# Mutating a nanobody against a response regulator

The target was a response regulator from a Deltaproteobacteria bacterium.

Target sequence: MTTTTAEATILVVDDDADCRTILGHLLERSGYHTRRAASGEEAVRIALAEPIDVILLDVMMPGMDGFAVCEALHQAGKRIPIILLTARDDIDVRLEGMHRGVSEFLTKPINRIELLARVRAQLHIRDLARQLERVEGNLQALGHRTAPRS

Starting nanobody, numbered sequentially along the chain: QVQLQESGGGLVQAGGSLRLSCAASGNVDDLLEYGWYRQAPGKERELVASILLDVLTKYADSVKGRFTISRDNAKNTVYLQMNSLKPEDTAVYYCAASEQIYSPSKIPKPSYFDYWGQGTQVTVSS

The predicted pose of the binder on its target:
């Protein structure tokens, strides 16, 4: 069994400074590295420039909202798992997220166990996706070497 | 299961000080927010102070500058230092705790808290 000690980096995006601080502290106490963004534009800039493993993203922000962030990252080819934070189970928010292919929703109030479980689940899914890409690459390389020469 | 036990209440002259303690026991590792609430006769329970993790504190306007909330995680105890007490501070004081994060930027409502103590009486005589 191979155990990595590398810790994931979670980008916390919320225009409310208290929310950013609390969520960041909660994640850091659980062993994650965090980056914090006060706006959607800042979030996109960070996610394009740095290795981010999961994004915690408040939906309701002035200017560039959470859905606009999702679209900007999708158009840039970034496939970072996104967990959208919403104040409640809002049908309009869920419908819009489904249209945009959002990975996960988390409704407030947030407890530590639920938040961390969803972050771990998204990291696991990303790890499996990376393993699949490596397997596909190995199969293509093997097929190329064994291709008939007739 | 969590249990909360307040102590430190009593009778004090106006201008005096008291320190309330709230000892948490049971399954306390998941508690994220503590609050002190008070209820005077005939009034609704109102927030006095809250502390979320060890980072974010909030105070009612009527106690700012006079009361200080603090937390000792090694003892699983929350304190309310009450200075410059006034007769208007007379109430039963309750400790409350939550395993959830509701709205860090807003004053927490009593309904946000899952666990409550039995209360301790504070009486401030003129």
């Amino acid at each position: 069994m191979t155990t990595t000690t590398a810790e994931a980096t979670i980008l916390v995006v919320d225009d409310d400074a208290d929310c950013r601080t609390i969520l960041g502290h909660l994640l850091e106490r659980s062993g994650y590295h965090t980056r914090r963004a006060a706006s959607g534009e800042e979030a996109v800039r960070i996610a394009l420039a740095e290795p981010i493993d999961v994004i915690l993203l408040d939906v309701m922000m002035p200017g560039m909202d959470g859905f606009a962030v999702c679209e900007a990252l999708h158009q840039a080819g970034k496939r970072i798992p996104i967990i959208l934070l919403t104040a409640r189970d809002d049908i309009d928010v869920r419908l819009e997220g489904m249209h945009r292919g959002v990975s996960e929703f988390l409704t407030k109030p947030i407890n530590r166990i639920e938040l961390l479980a969803r972050v771990r689940a998204q990291l696991h899914i990303r790890d499996l996706a990376r393993q699949l890409e490596r397997v596909e690459g190995n199969l293509q390389a093997l097929g190329h070497r064994t291709a008939p020469r007739s | 299961q969590v249990q909360l036990q307040e102590s430190g209440g009593g009778l004090v002259q106006a201008g005096g000080s008291l320190r309330l303690s709230c000892a948490a026991s049971g399954n306390v590792d998941d508690l994220l927010e503590y609050g002190w609430y008070r209820q005077a006769p005939g009034k609704e329970r109102e927030l006095v102070a809250s502390i979320l993790l060890d980072v974010l504190t909030k105070y009612a306007d009527s106690v700012k500058g006079r009361f200080t909330i603090s937390r000792d995680n090694a003892k699983n105890t929350v304190y309310l230092q009450m200075n410059s007490l006034k007769p208007e501070d007379t109430a039963v004081y309750y400790c409350a705790a939550s395993e959830q994060i509701y709205s860090p930027s807003k004053i927490p409502k009593p309904s946000y808290f899952d666990y409550w103590g039995q209360g301790t009486q504070v009486t401030v005589s003129s």

All structures and binding outcomes here were predicted computationally, and none was measured.

## S98T

S98T left predicted binding about the same and was not kept. Neither serine nor threonine at this CDR3 position touched the target consistently, so the extra methyl group had no evident partner.

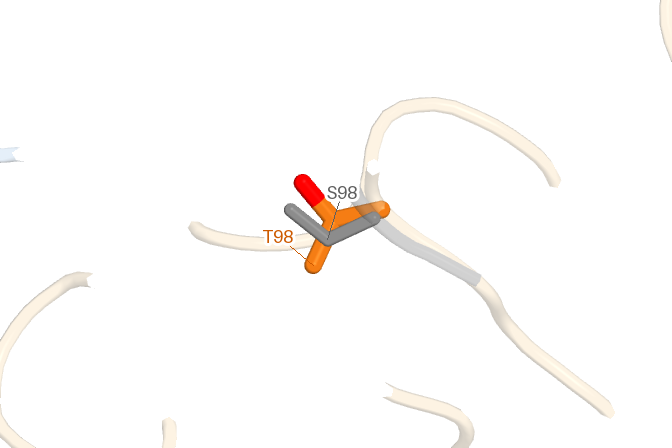
S98T with no target residue close enough to draw; close-ups show old side chains in gray, new ones in orange and target residues in blue. In every panel, a dashed line is a polar contact in that particular model; the text goes by what most predictions agree on, which may be fewer bonds.

## Y102T

With Y102T, computed binding went down sharply. Tyr102 in CDR3 had rested against the target's loop residue Pro109, whereas the variant could not be placed reliably. Aromatic rings pair well with proline, and threonine probably offered too little surface.

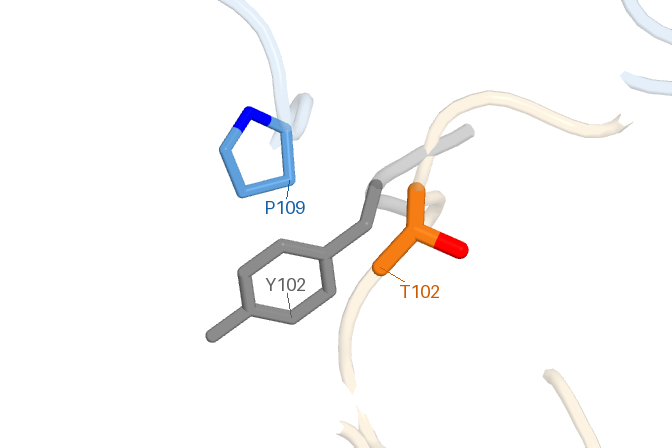
Y102T beside target Pro109.

## L56I/I101T/S105H

L56I/I101T/S105H was far inferior by the score, and its binding mode was uncertain. Leu56 in CDR2 had touched target Asp18 and Ile22. In CDR3, Ile101 had contacted target Ile22 and Ile110, sharing a backbone hydrogen bond with the latter, while Ser105 had hydrogen-bonded to target Asp16. Any of the mutations could have been responsible.

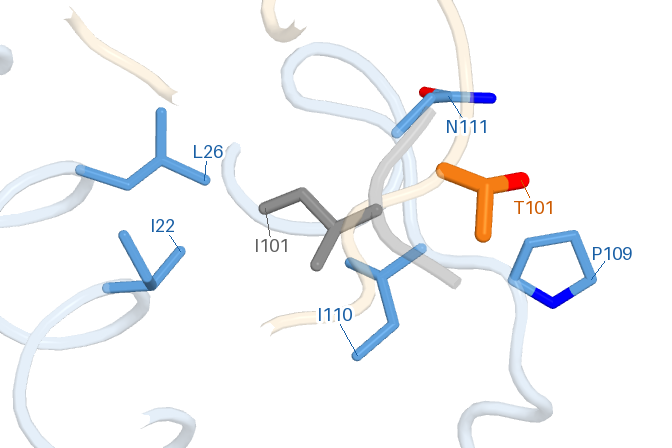
I101T laid onto the parent's pose, near target Ile22, Leu26 and Pro109 to Asn111.

## L32D/L56Q/S105D

Predicted binding was weaker for L32D/L56Q/S105D. In CDR1, Asp32 turned leucine's contact with target Arg112 into a salt bridge, and Gln56 hydrogen-bonded to target Asp18 but left Ile22. Asp105 made no stable contact, perhaps repelled by the target's Asp16 and Asp18. The binder's Ile101, Tyr102 and Pro104 also lost contacts, so the new polar bonds came with a looser CDR3.

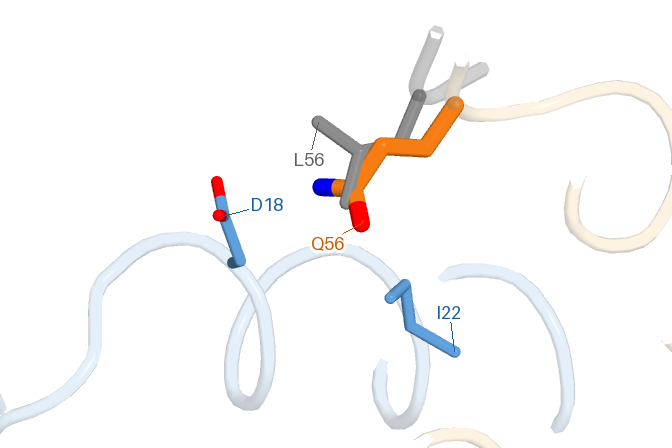
L56Q near target Asp18 and Ile22.

## K58S

K58S was expected to hurt greatly, and no dependable complex emerged. Lys58 in CDR2 had formed a salt bridge with target Asp18. Serine is short and uncharged, so losing that pairing was the likely cause.

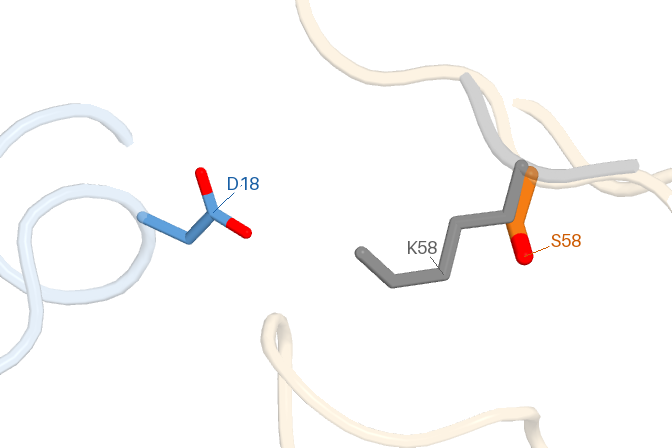
K58S beside target Asp18.

## L52D/L53I/Y102D

L52D/L53I/Y102D made predicted binding much weaker, leaving the nanobody's position unresolved. The CDR2 leucines had both lain against target Ile22, and Tyr102 against target Pro109. Two charges on these nonpolar surfaces were plausibly costly, although the mutations were not separated.

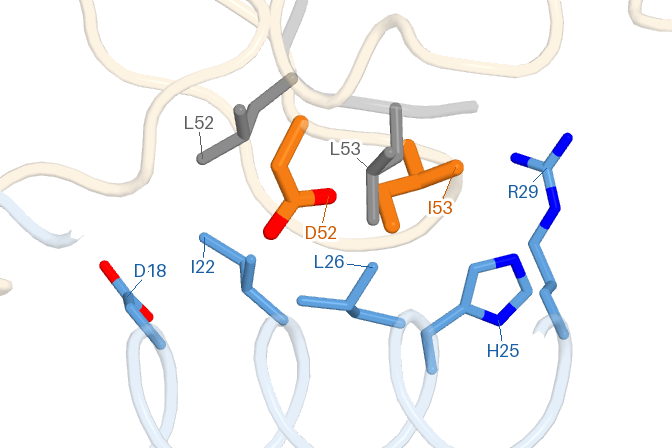
L52D and L53I near target Asp18, Ile22, His25, Leu26 and Arg29.

## V55A/L56R/S105T

For V55A/L56R/S105T, computed binding fell steeply, and no trustworthy placement was found. Val55 in CDR2 had touched target His25, Leu56 had covered Asp18 and Ile22, and Ser105 had bonded to Asp16. Arginine might have complemented Asp18, and threonine retained a hydroxyl, but neither feature sustained this combination.

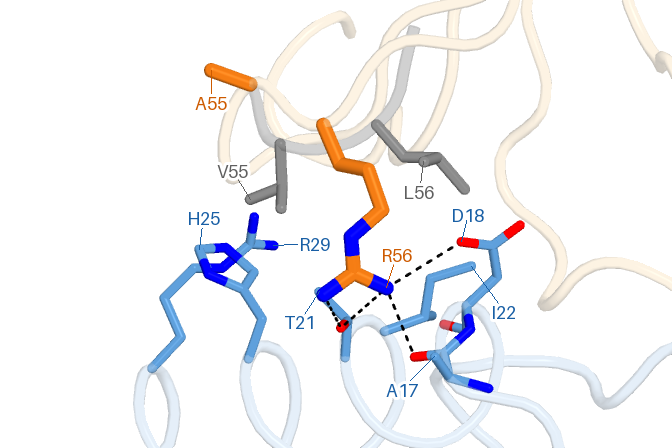
V55A and L56R near target Asp18, Thr21, Ile22 and His25.

## L53H

L53H scored as far inferior and gave no convincing binding mode. Leu53 had leaned on Ile22 in a target helix. A rigid, polar ring may have fitted poorly beside this hydrophobic residue.

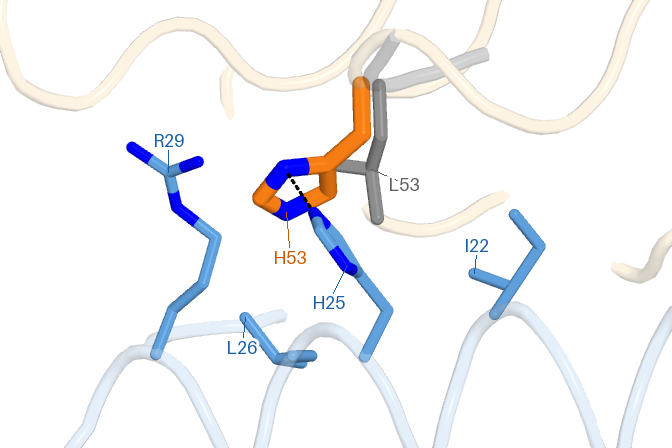
L53H near target Ile22, His25, Leu26 and Arg29.

## I107M

With I107M, computed binding went up, and this variant became the parent sequence. Neither side chain at this CDR3 position held a consistent target contact, although the binder's Val55 newly reached target Ile22. The effect may have been indirect; the contacts did not establish its cause.

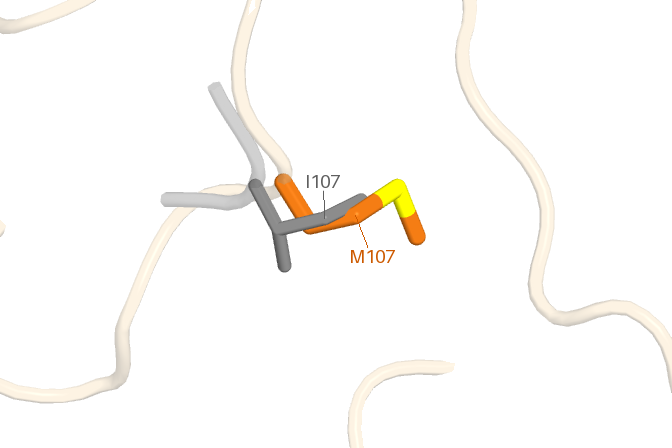
I107M with no target residue close enough to draw.

## D30N/Q100L

D30N/Q100L was expected to help, and both mutations entered the parent sequence. In CDR1, Asn30 replaced aspartate's salt bridge to target Arg112 with a hydrogen bond and stayed against Ile113. In CDR3, Leu100 kept glutamine's contact with target Pro109 and added Asn111. Broader coverage of that loop may have contributed, but neither mutation was tested alone.

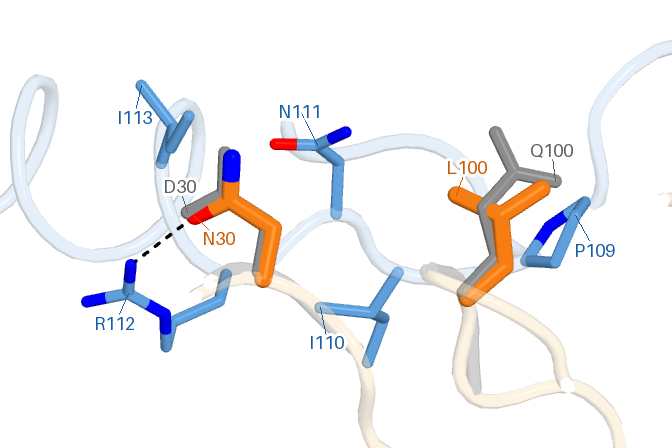
D30N and Q100L along target Pro109 to Ile113.

## L32S/L56N/L100S

Predicted binding became much weaker with L32S/L56N/L100S, and the complex was poorly defined. Leu32 had met target Arg112, Leu56 had met Asp18 and Ile22, and Leu100 had met Pro109 and Asn111. Three polar replacements probably removed too much nonpolar surface.

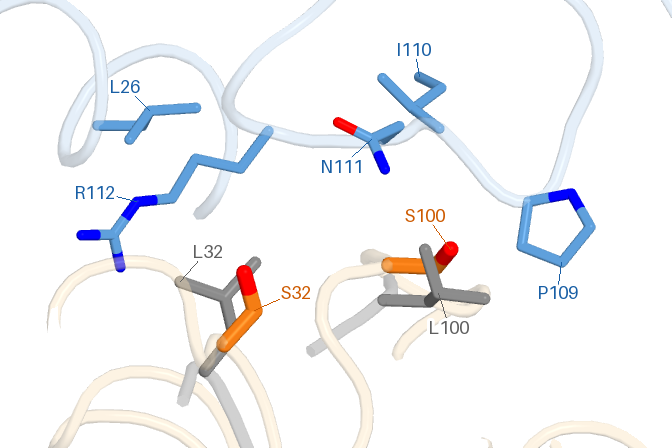
L32S and L100S near target Leu26 and Pro109 to Arg112.

## N30A/D54S/I101L

N30A/D54S/I101L was inferior by the score. Ala30 lost the hydrogen bond and only grazed target Arg112 and Ile113, while Ser54 in CDR2 gave up aspartate's salt bridge to target Arg29. Leu101 preserved the backbone bond and added side-chain contacts with target Leu23 and Ile110, but Ser105 slipped off target Asp18. The losses apparently outweighed any benefit from leucine.

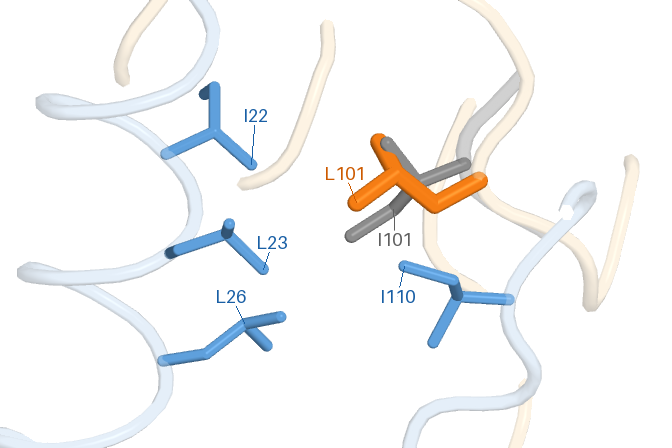
I101L among target Ile22, Leu23, Leu26 and Ile110.

## S105M

S105M was expected to hurt severely, and the variant found no reliable placement. Ser105 had hydrogen-bonded to target Asp16 and nestled against Asp18. Methionine lacks the hydroxyl and needs more room. Together with the histidine, aspartate and threonine variants, which carried other mutations, this suggested a tight site suited to serine.

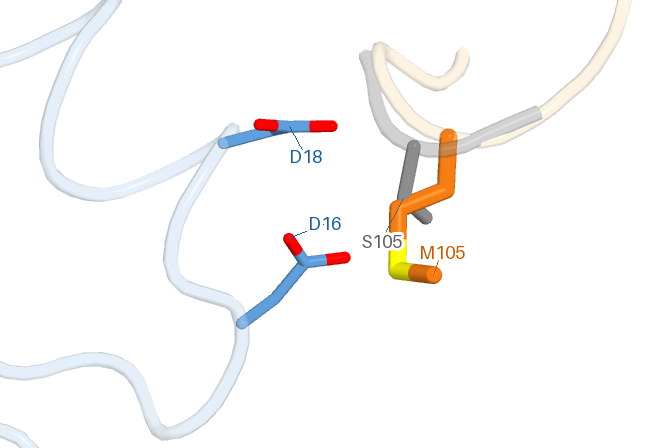
S105M beside target Asp16 and Asp18.

## P104R

After P104R, computed binding dropped a long way. Pro104 in CDR3 had fitted against target Asp18, Cys19 and Ile22, whereas arginine merely brushed Asp16. Ile101 gained a contact with target Ile110, but Ser105 lost its contact with Asp18. Proline's compact, rigid ring seemed more useful than a positive charge, even near acidic residues.

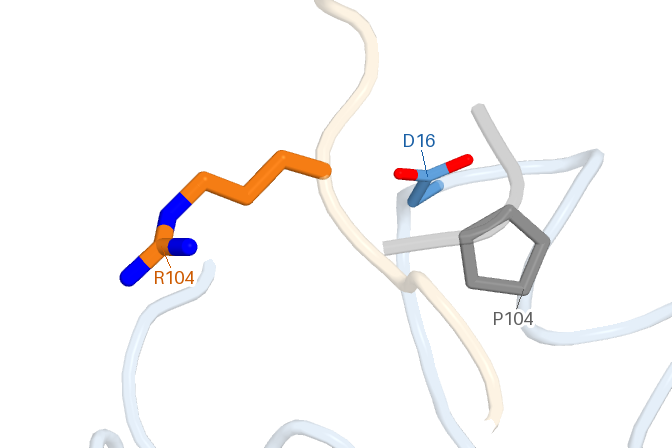
P104R near target Asp16, with the old binder laid onto the new pose.

## L32I/L53G/S98T

L32I/L53G/S98T was superior by the score and became the parent sequence. Ile32 maintained the contact with target Arg112, and Thr98 remained uninvolved. Leu53 had by then spanned target Ile22, His25 and Leu26, while glycine hardly reached Ile22. Val55 and Leu56 both gained target Thr21, although Leu56 left Ile22 and Asn30 lost its bond to Arg112. Glycine may have let CDR2 resettle, but its contribution was not isolated.

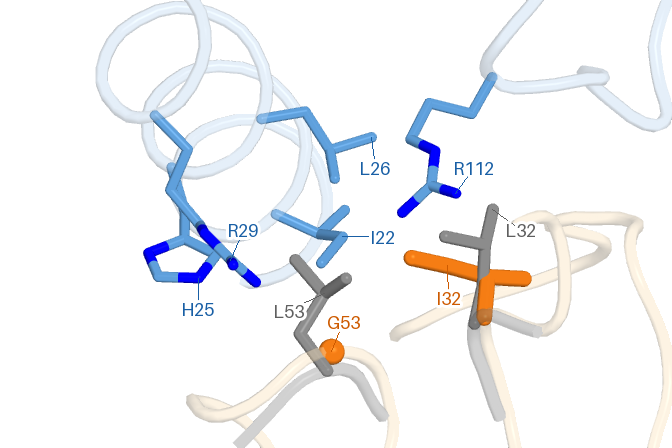
L32I and L53G near target Ile22, His25, Leu26, Arg29 and Arg112.

## L56N/L100I

L56N/L100I gave far weaker predicted binding and an uncertain arrangement of the two proteins. Leu56 had lain against target Asp18 and Thr21, and Leu100 against Pro109 and Asn111. Either asparagine's polarity or isoleucine's branching near the backbone could have spoiled the fit.

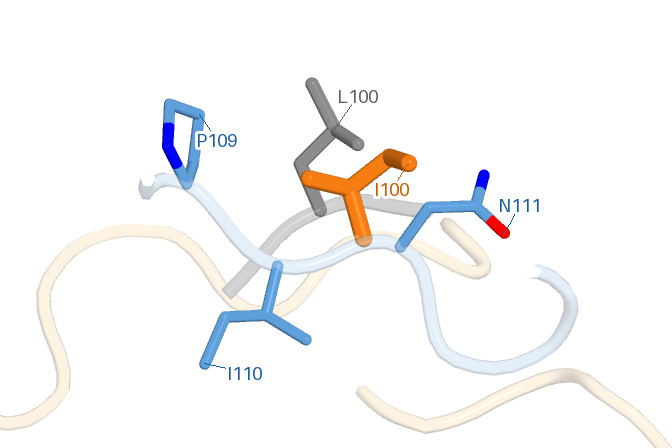
L100I beside target Pro109, Ile110 and Asn111.

## L31P/D54E

With L31P/D54E, computed binding held about level, and the parent sequence was retained. Proline at CDR1 position 31 only skimmed target Arg112, as leucine had. The longer Glu54 traded the salt bridge with target Arg29 for a simple contact and hydrogen-bonded to His25, possibly an even exchange.

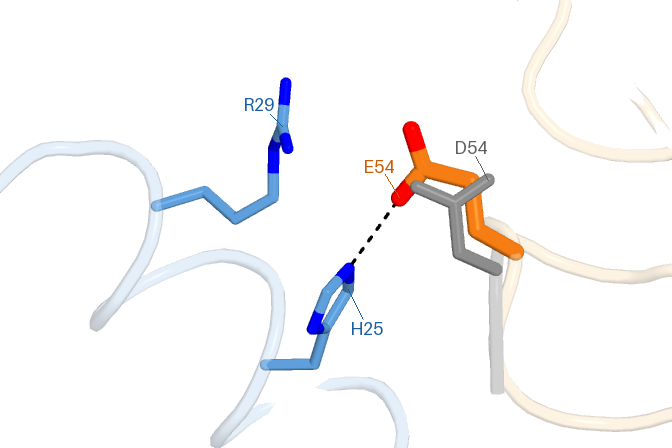
D54E near target His25 and Arg29.

## I32L

The reversion I32L made predicted binding weaker and was dropped. Ile32 had rested on target Arg112, whereas leucine now turned to Leu26; the binder's Ile101 also gained a contact with target Ile110. This single mutation showed that isoleucine was preferred in this background, perhaps because its shape held it against Arg112.

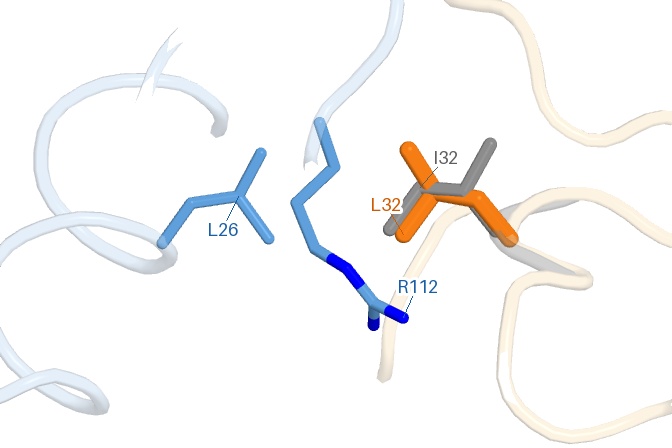
I32L near target Leu26 and Arg112.

## The resulting design

The best design carried D30N/L32I/L53G/S98T/Q100L/I107M. It was far superior to the start by the score, with a confidently predicted interface.

Final sequence: QVQLQESGGGLVQAGGSLRLSCAASGNVDNLIEYGWYRQAPGKERELVASILGDVLTKYADSVKGRFTISRDNAKNTVYLQMNSLKPEDTAVYYCAATELIYSPSKMPKPSYFDYWGQGTQVTVSS

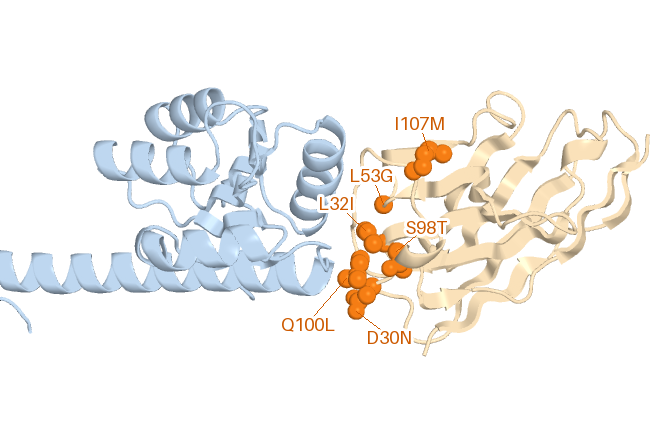
The final complex, with the target pale blue, the binder pale orange and side chains that differ from the start as orange spheres.

## What this target wants from a binder

The predictions favored nonpolar coverage of the target helix around Ile22, supplied by the binder's Leu52, Val55, Leu56, Ile101 and Pro104. Along the target's Pro109 to Ile113 stretch, they favored aromatic Tyr102 on Pro109, Leu100 on Pro109 and Asn111, Ile32 on Arg112 and Asn30 on Ile113. Backbone hydrogen bonds from the binder's Ile101 to Ile110 and Asp29 to Arg112 completed that side.

Among polar contacts, the predictions favored positive Lys58 opposite target Asp18 and a small hydroxyl at Ser105 for Asp16. An acidic residue at binder position 54 suited the area around target Arg29, with either length tolerated.

Single mutations argued against shrinking Tyr102, removing Lys58's charge, enlarging Pro104 or Ser105, and placing histidine at position 53, where glycine was accommodated. Every variant replacing Leu56 also scored lower, though always alongside other mutations. Met107 was favored without a direct contact to explain it. Overall, the predictions favored preserving close packing and the Lys58 and Ser105 anchors over swapping nonpolar side chains for new polar bonds.